Mutating a nanobody against ribosomal protein uS8

The target is small ribosomal subunit protein uS8 from the PVC group.

Target sequence: MSLSDPIADLLTRIRNAKSARHRFVVFRPSKVKLAVIKVLQENGFVGECLVNEEKREARLFLKYANGREPVLKGLKRMSSPSARQYVGYLEIPIVYGGMGVAIVSTSKGIRDGKAARRDRLGGELLCVVW

Starting nanobody, numbered sequentially along the chain: QVQLVESGGGLVQTGDSLRLSCAASGRTISNFNMGWFRQAPGKERELVAAIIGSGGKTYYADFAKGRFTISRDNAKNMLYLRMSSLKPEDTAVYYCAAQAEDPHVFWRPAIDYWGQGTQVTVSS

Modelled complex:
């Protein structure tokens, strides 16, 4: 069951919605999921995220360029519950030649790879996007 | 199977330039992610510069920007690192590295092939 990796489930929902050119993706929010989405928003990959607390439901709006081309090209789950991946700040990957981002869970919160490297913070490499 | 052999290291003075070469054999490296890493005594191996896939997009570590240039000669199956304005803190063993698998992600744990390294020593 995919419930054992909620981050992988979120990434799969985003990937499917992006491929189908949907306006938004529906998902069940959590602190970790929303923190990952905030990094995606700050890096310009996705739009607004609207949370309905009564329904425990969130909508993440996707971005498209030239009317149809997804801004978010791809996503890859790196660490998983069955195979955790930890990196030092020097091991944080280069994603899409530097045009993409790594998302790292650090002792000071979830950060993109550039911010984590700047602050000399390592942690769990959650995913990469481009 | 790819074999990587670095050359061009040596002892130089602060402010000097050096050009490192990496000869690849076994397979064509034109679509590999290629990079230079360095390791000073007592420190972890760190990325210096990378050239990504057949598109050839380059990436530089912050300390290398403006001073170092990575390039590739596909006809000769060679990777280069031109280093200018060298400083004592650039003293390290420099390694050539190749990763064939992920065209979007380049990182130290996924390196498939490493060279033996070439020593660069920068005196003050």
């Amino acid at each position: 069951m995919s419930l054992s990796d909620p981050i992988a489930d979120l990434l799969t929902r985003i990937r499917n919605a992006k491929s189908a050119r949907h306006r938004f993706v529906v998902f069940r929010p959590s602190k970790v999921k929303l923190a990952v989405i905030k990094v995606l928003q700050e890096n310009g990959f996705v739009g607004e995220c609207l949370v309905n607390e009564e329904k425990r439901e969130a909508r993440l709006f996707l971005k498209y360029a030239n009317g149809r081309e997804p801004v978010l090209k791809g996503l890859k789950r790196m660490s998983s519950p069955s195979a955790r991946q930890y990196v030092g700040y020097l091991e944080i990957p280069i994603v899409y030649g530097g045009m993409g981002v790594a998302i790292v869970s650090t002792s000071k919160g979830i950060r993109d790879g550039k911010a984590a490297r700047r602050d000399r913070l390592g942690g769990e490499l959650l995913c990469v996007v481009w | 199977q790819v074999q990587l052999v670095e050359s061009g290291g040596g002892l130089v003075q602060t402010g000097d330039s050096l050009r490192l070469s990496c000869a690849a054999s076994g397979r064509t490296i034109s679509n590999f992610n290629m990079g230079w890493f360095r390791q000073a005594p007592g420190k972890e191996r760190e990325l210096v510069a990378a050239i990504i896939g057949s598109g050839g997009k380059t990436y530089y570590a912050d300390f290398a920007k403006g001073r170092f240039t990575i390039s590739r000669d596909n006809a000769k199956n060679m990777l280069y690192l031109r280093m200018s304005s060298l400083k004592p803190e650039d003293t390290a063993v420099y390694y050539c590295a190749a990763q064939a698998e992920d065209p979007h992600v380049f990182w130290r744990p996924a390196i498939d092939y490493w060279g033996q390294g070439t020593q660069v020593t920068v005196s003050s």

The structures and binding outcomes described here were all predicted by computation, and none was measured.

Design 1. The mutations I52V in CDR2 and W107L in CDR3 gave a far poorer predicted binder than the starting nanobody, with no reliable placement on the target. I52 had only grazed target G97, whereas W107 had packed against target M78, V87, P93 and L125. Leucine is hydrophobic but much smaller than tryptophan, so it probably could not cover that patch, although the two mutations were not tested apart. The starting nanobody remained the running best.

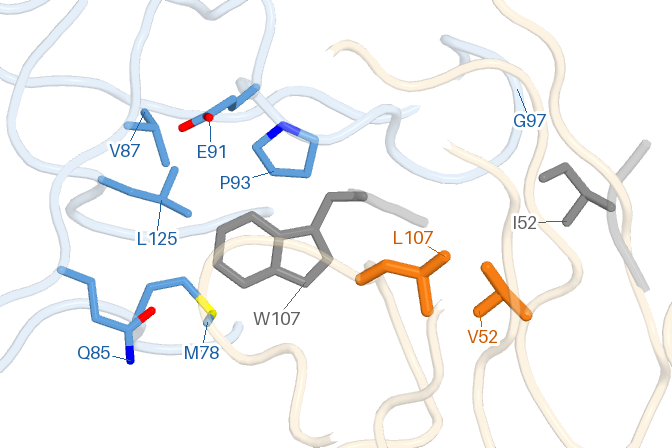
W107L and I52V near target M78, V87, P93, G97 and L125, with old side chains in gray, new ones in orange and target residues in blue. In every panel, a dashed line is a polar contact in that particular model; only those that persist from model to model count as bonds in the text.

Design 2. P109R, in CDR3, was predicted to stabilize the complex. The proline had made only glancing contact with target E91. The arginine formed a salt bridge with E91 and hydrogen bonds to target Q85 and the backbone of target Y86. Its long, positively charged side chain can donate hydrogen bonds in several directions, which likely suited this cluster of acceptors and outweighed the loss of binder F106's packing on target I94. This design became the running best.

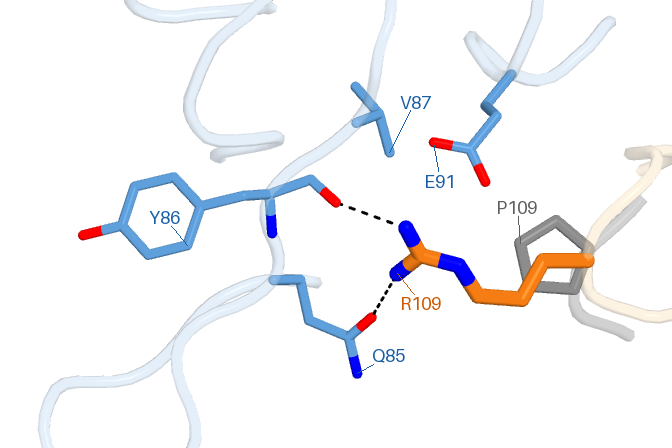
P109R with target Q85, Y86, V87 and E91.

Design 3. K57I in CDR2, together with H104Y and V105I in CDR3, was computed to be favorable. Position 57 stayed at the edge of the interface, brushing target G97. Y104 lost the histidine's hydrogen bond to target W130 but kept the backbone hydrogen bond with target Y96 and the packing on both aromatic residues. I105 still packed on target P93 and now also reached target V128. That extra hydrophobic contact may have helped, though this design alone could not apportion the credit. All three mutations were carried forward.

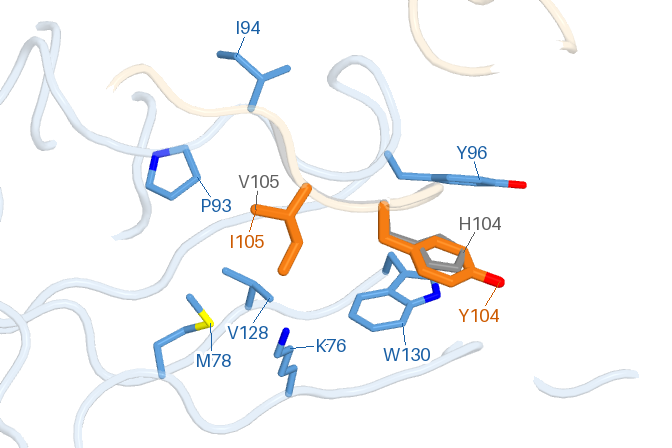
H104Y and V105I with target P93, Y96, V128 and W130.

Design 4. Combining I105Y and F106I in CDR3 was predicted to destabilize the complex severely, and no dependable bound structure emerged. In the running best, I105 lay against target P93 and V128, and F106 made a backbone hydrogen bond with target I94. Tyrosine may have been too bulky at 105, or a branched side chain at 106 may have disturbed the backbone pairing. Neither mutation was kept.

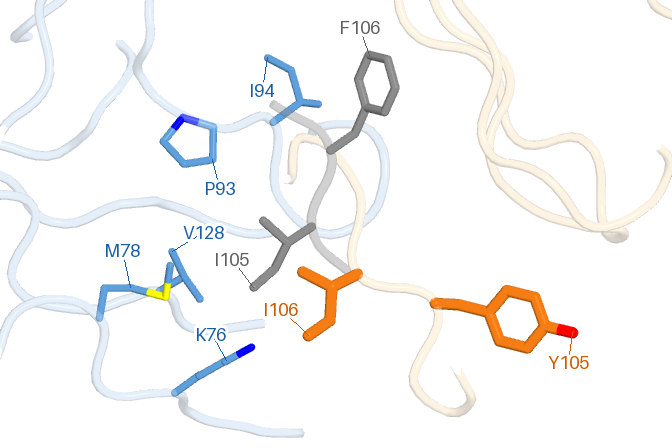
I105Y and F106I, laid onto the earlier design's pose, near target P93, I94 and V128.

Design 5. With I57Y in CDR2 and D102E and Y104I in CDR3, the nanobody was a poorer predicted binder. Y57 packed on target G97, as did binder I52, and binder F106 regained its packing on target I94. However, binder Y59 lost its contacts with target G97 and G98, and E102 did not keep the aspartate's light touch on target K76. I104 preserved the tyrosine's interactions with target Y96 and W130. The larger residue at 57 may have displaced Y59, but the cause was not isolated. Design 3 remained the running best.

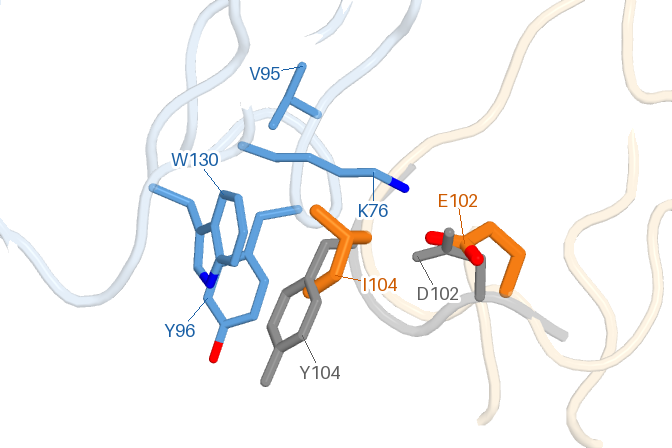
Y104I and D102E near target K76, Y96 and W130.

Design 6. The CDR3 pair F106Y and W107V was computed to be strongly unfavorable, leaving the binding mode uncertain. Valine offers only a fraction of the surface that W107 had spread over target M78, V87, P93 and L125, which is a plausible explanation. The hydroxyl added at 106, the residue whose backbone paired with target I94, could also have contributed. Both mutations were discarded.

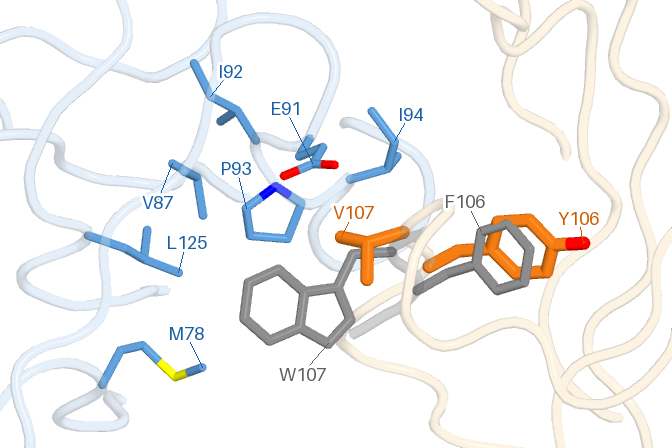
W107V and F106Y near target M78, V87, P93, I94 and L125.

Design 7. E101P and A110Q, both in CDR3, produced a better predicted binder. Neither position made a lasting contact with the target before or after, so direct contacts did not explain the gain. Elsewhere, binder W107 acquired a hydrogen bond to the backbone of target E91, while binder Y59 lost its packing on target G97 and binder I105 lost its packing on target P93. Proline restricts backbone motion and may have helped to set the shape of the loop. This design became the running best.

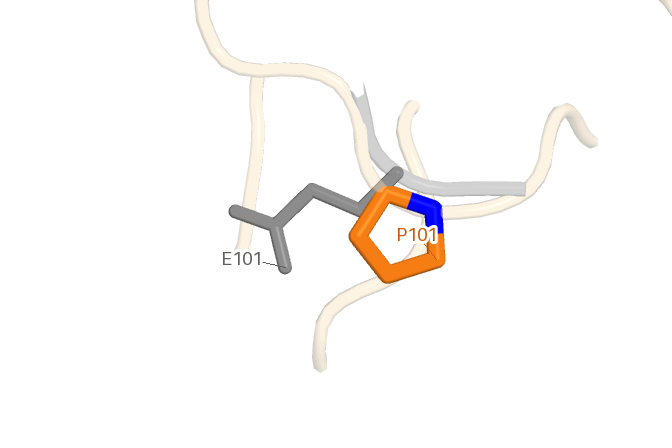
E101P, with no target residue close enough to be drawn.

Design 8. On its own, F106R in CDR3 was predicted to destabilize the complex greatly, and the nanobody could not be placed with confidence. The only steady target contact of F106 had been its backbone hydrogen bond with I94, which arginine could in principle also make. The side chain therefore mattered in a way the contacts did not show. The phenyl ring may have supported the loop's shape, or a charge may have been poorly tolerated beside the target's largely nonpolar loop. F106 was retained.

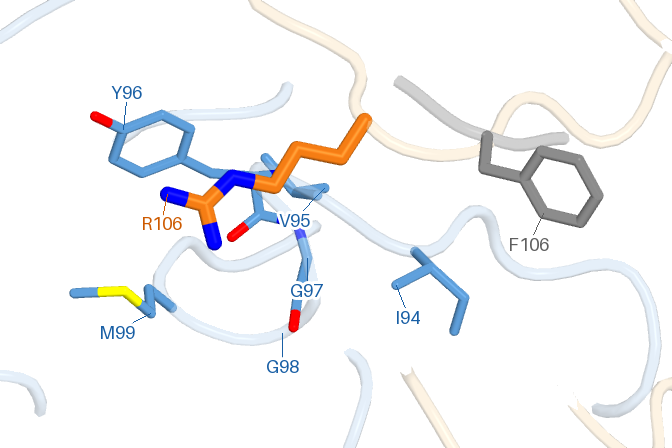
F106R, laid onto the earlier design's pose, beside target I94, V95, Y96 and G97.

Design 9. A much poorer predicted binder resulted from Y104L and W107H in CDR3, and it had no well-defined position on the target. Y104 had packed on target Y96 and W130, while W107 had covered the patch around target M78 and hydrogen-bonded to the backbone of target E91. Histidine is aromatic and can donate a hydrogen bond, but it is smaller and more polar than tryptophan, so it probably made a poor substitute. The leucine's share could not be separated, and design 7 stayed the running best.

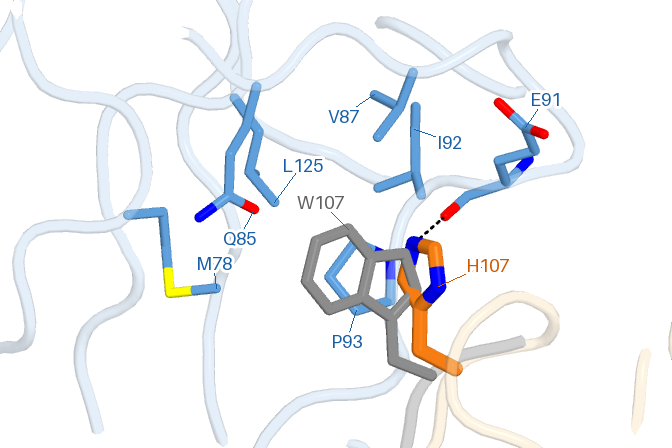
W107H with target M78, V87, E91, P93 and L125.

Design 10. W107Y and R109P in CDR3 were computed to be highly unfavorable together. Y107 still packed on target M78, P93 and L125 and made a hydrogen bond to target Q85, but it lost target V87 and the bond to the E91 backbone. Restoring proline at 109 removed the arginine's salt bridge and hydrogen bonds. New packing of binder I57 on target G97 evidently did not compensate. Since design 2 had favored arginine over proline, the reversion likely explained at least part of the decline. Neither mutation was adopted.

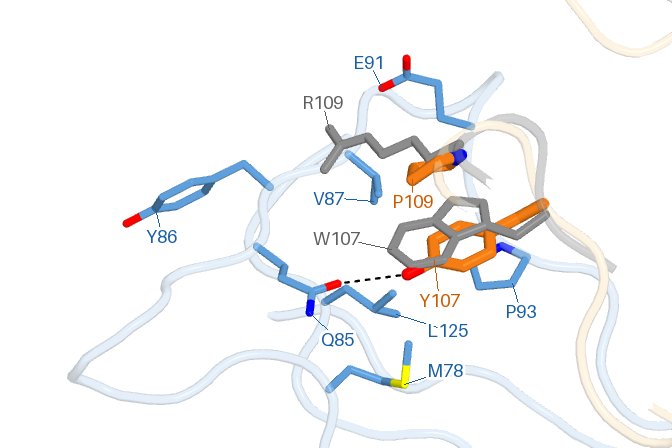
W107Y and R109P with target M78, Q85, Y86, V87, E91, P93 and L125.

Design 11. T58S in CDR2 and Y104I in CDR3 were predicted to stabilize the complex. Serine, like threonine, just skimmed target G97. I104 kept the backbone hydrogen bond with target Y96 and the packing on target Y96 and W130, so the contacts gave no clear reason for the gain. They did show that position 104 could do this job without an aromatic ring. Y104I had also been part of design 5, which suggested that the accompanying mutations caused that setback. This design became the running best.

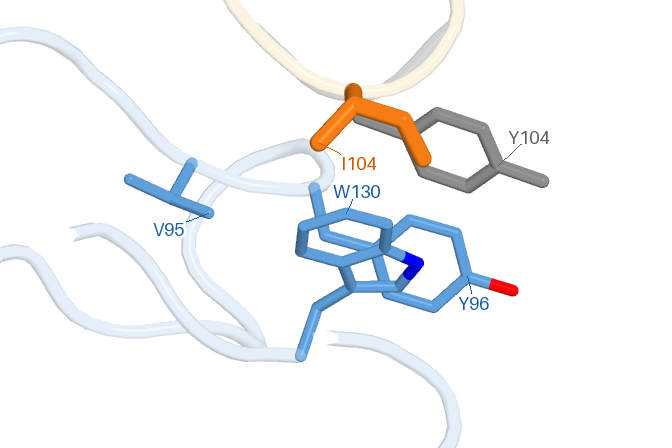
Y104I with target V95, Y96 and W130.

Design 12. Introducing I105P and R108G into CDR3 made a far poorer predicted binder, for which no trustworthy complex was obtained. In the running best, I105 packed on target M78 and V128, and R108 lay against target E91 and formed a salt bridge with it. Glycine removes that charge pair and loosens the backbone, while proline constrains the backbone next to the segment paired with the target. Either could have disrupted the loop, and both were dropped.

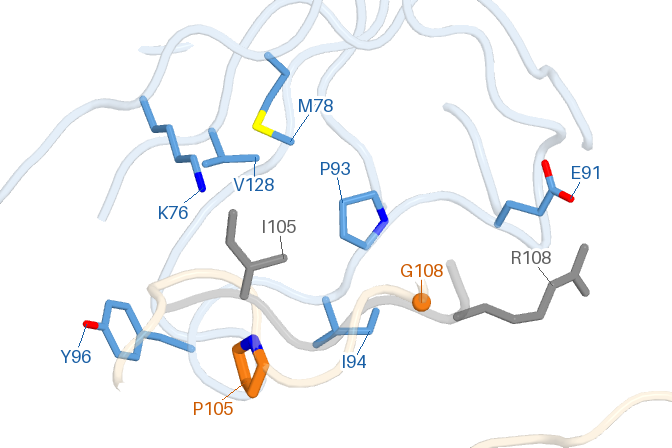
I105P and R108G near target M78, E91, P93 and V128.

Design 13. The single CDR3 reversion I105V was computed to be unfavorable. Valine packed on target P93 but did not reach target M78 and V128 as isoleucine had, and renewed packing of binder F106 on target I94 did not make up the difference. Isoleucine's one additional carbon thus appeared to fill this hydrophobic site better, supporting a role for V105I in design 3. I105 was kept.

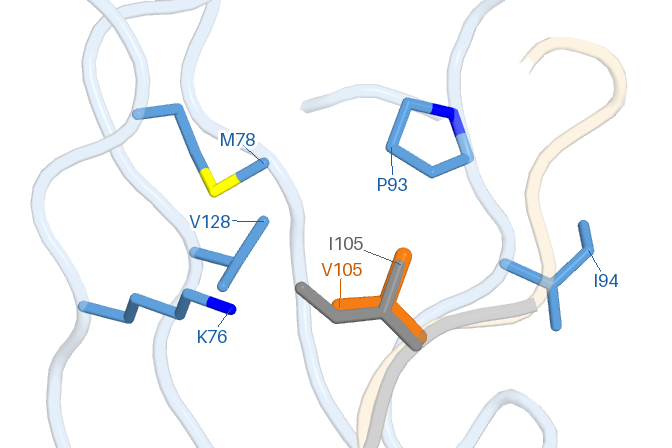
I105V with target M78, P93 and V128.

Design 14. S58V in CDR2 with R109L in CDR3 was predicted to destabilize the complex markedly. Position 58 remained in marginal contact with target G97. L109 merely brushed target E91, and the salt bridge and the hydrogen bonds to target Q85 and Y86 were gone. Leucine, like proline, has no charge or side-chain donor to offer these groups, making it the likelier cause. Design 11 remained the running best.

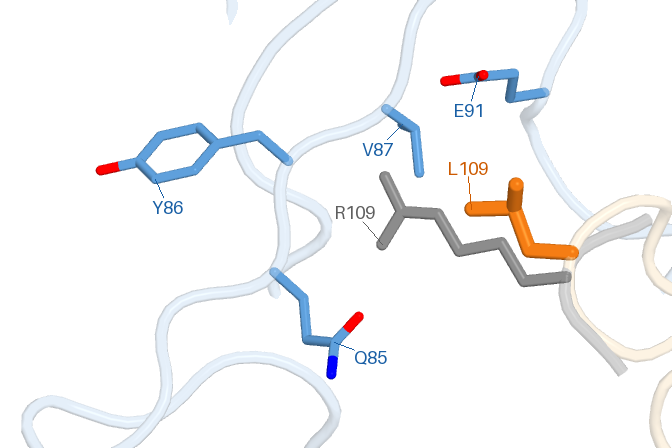
R109L with target Q85, Y86, V87 and E91.

Design 15. The CDR3 mutations I104H, W107P and R109G were computed to be very unfavorable, and the nanobody found no convincing bound position. Histidine at 104 had been compatible with target Y96 and W130 in the starting design. Suspicion therefore fell on the other two mutations, which removed both the tryptophan's broad hydrophobic contact and the arginine's polar network around target E91. None was carried forward.

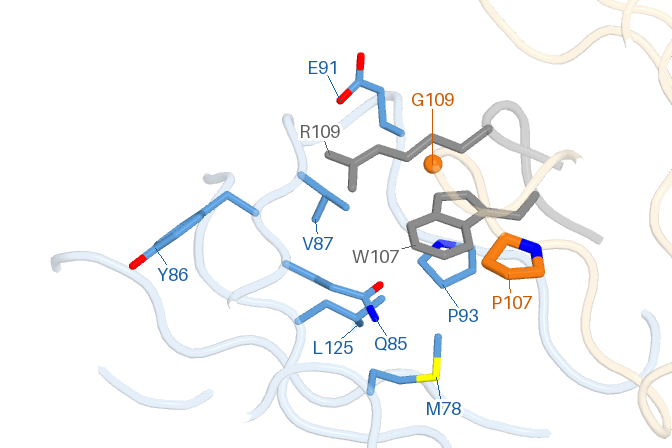
W107P and R109G near target M78, Q85, Y86, V87, E91, P93 and L125.

Design 16. Y59K in CDR2 and I104L in CDR3 yielded a much poorer predicted binder whose placement was unreliable. Y59 had packed on target I94 and G98, a surface that a flexible, charged lysine would probably suit less well. Leucine branches differently from isoleucine and may have fitted less well against target Y96 and W130. It had also appeared in design 9 but was never tested alone. The running best was unchanged.

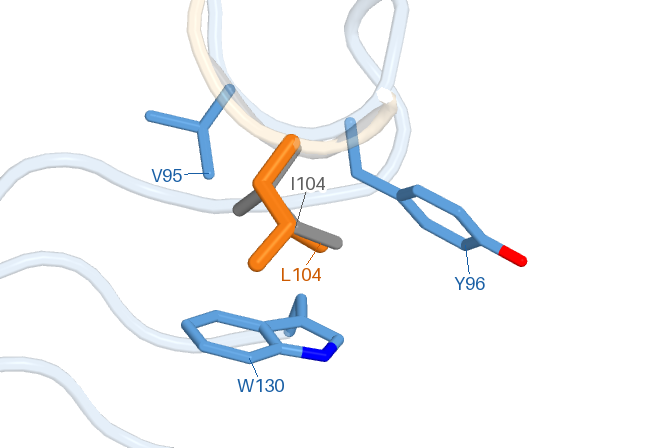
I104L with target V95, Y96 and W130.

The best design overall was design 11, a far better predicted binder than the starting nanobody, with a confidently modelled interface. It carried K57I, T58S, E101P, H104I, V105I, P109R and A110Q.

Final sequence: QVQLVESGGGLVQTGDSLRLSCAASGRTISNFNMGWFRQAPGKERELVAAIIGSGGISYYADFAKGRFTISRDNAKNMLYLRMSSLKPEDTAVYYCAAQAPDPIIFWRRQIDYWGQGTQVTVSS

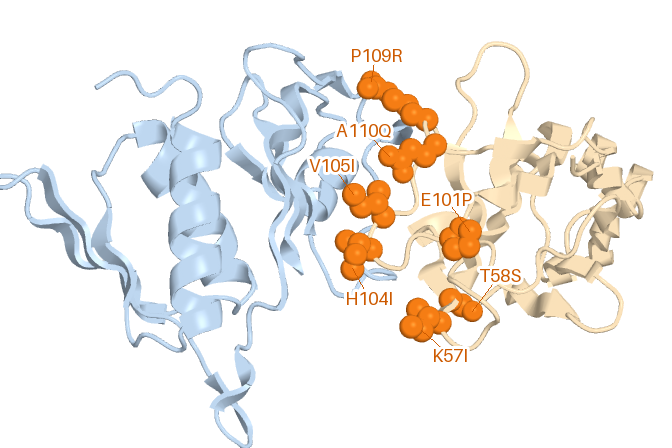
The whole final complex, with the target in pale blue, the nanobody in pale orange and the side chains that differ from the start as orange spheres.

Against this target, the predictions favored an interface carried by nanobody positions 104 to 109. The backbones of 104 and 106 paired with target Y96 and I94. Histidine, tyrosine and isoleucine at 104 all packed on target Y96 and W130, with isoleucine in the best design. Position 105 favored isoleucine over valine for reaching target M78 and V128, and 106 favored keeping phenylalanine. Tryptophan at 107 spanned target M78, V87, P93 and L125. Arginines at 108 and 109 paired with target E91, and the one at 109 also bonded to target Q85 and Y86. Around this core, nanobody Y59 and framework L47 packed on target I94, I57 on target G97, and framework E44 and E46 on target L90.

The predictions argued most directly against arginine at 106, valine at 105 and proline at 109. Designs with a smaller residue at 107, leucine at 104 or 109, tyrosine or proline at 105, isoleucine or tyrosine at 106, glycine at 108 or 109, or lysine at 59 were also much poorer predicted binders, although those mutations were only tested in combinations.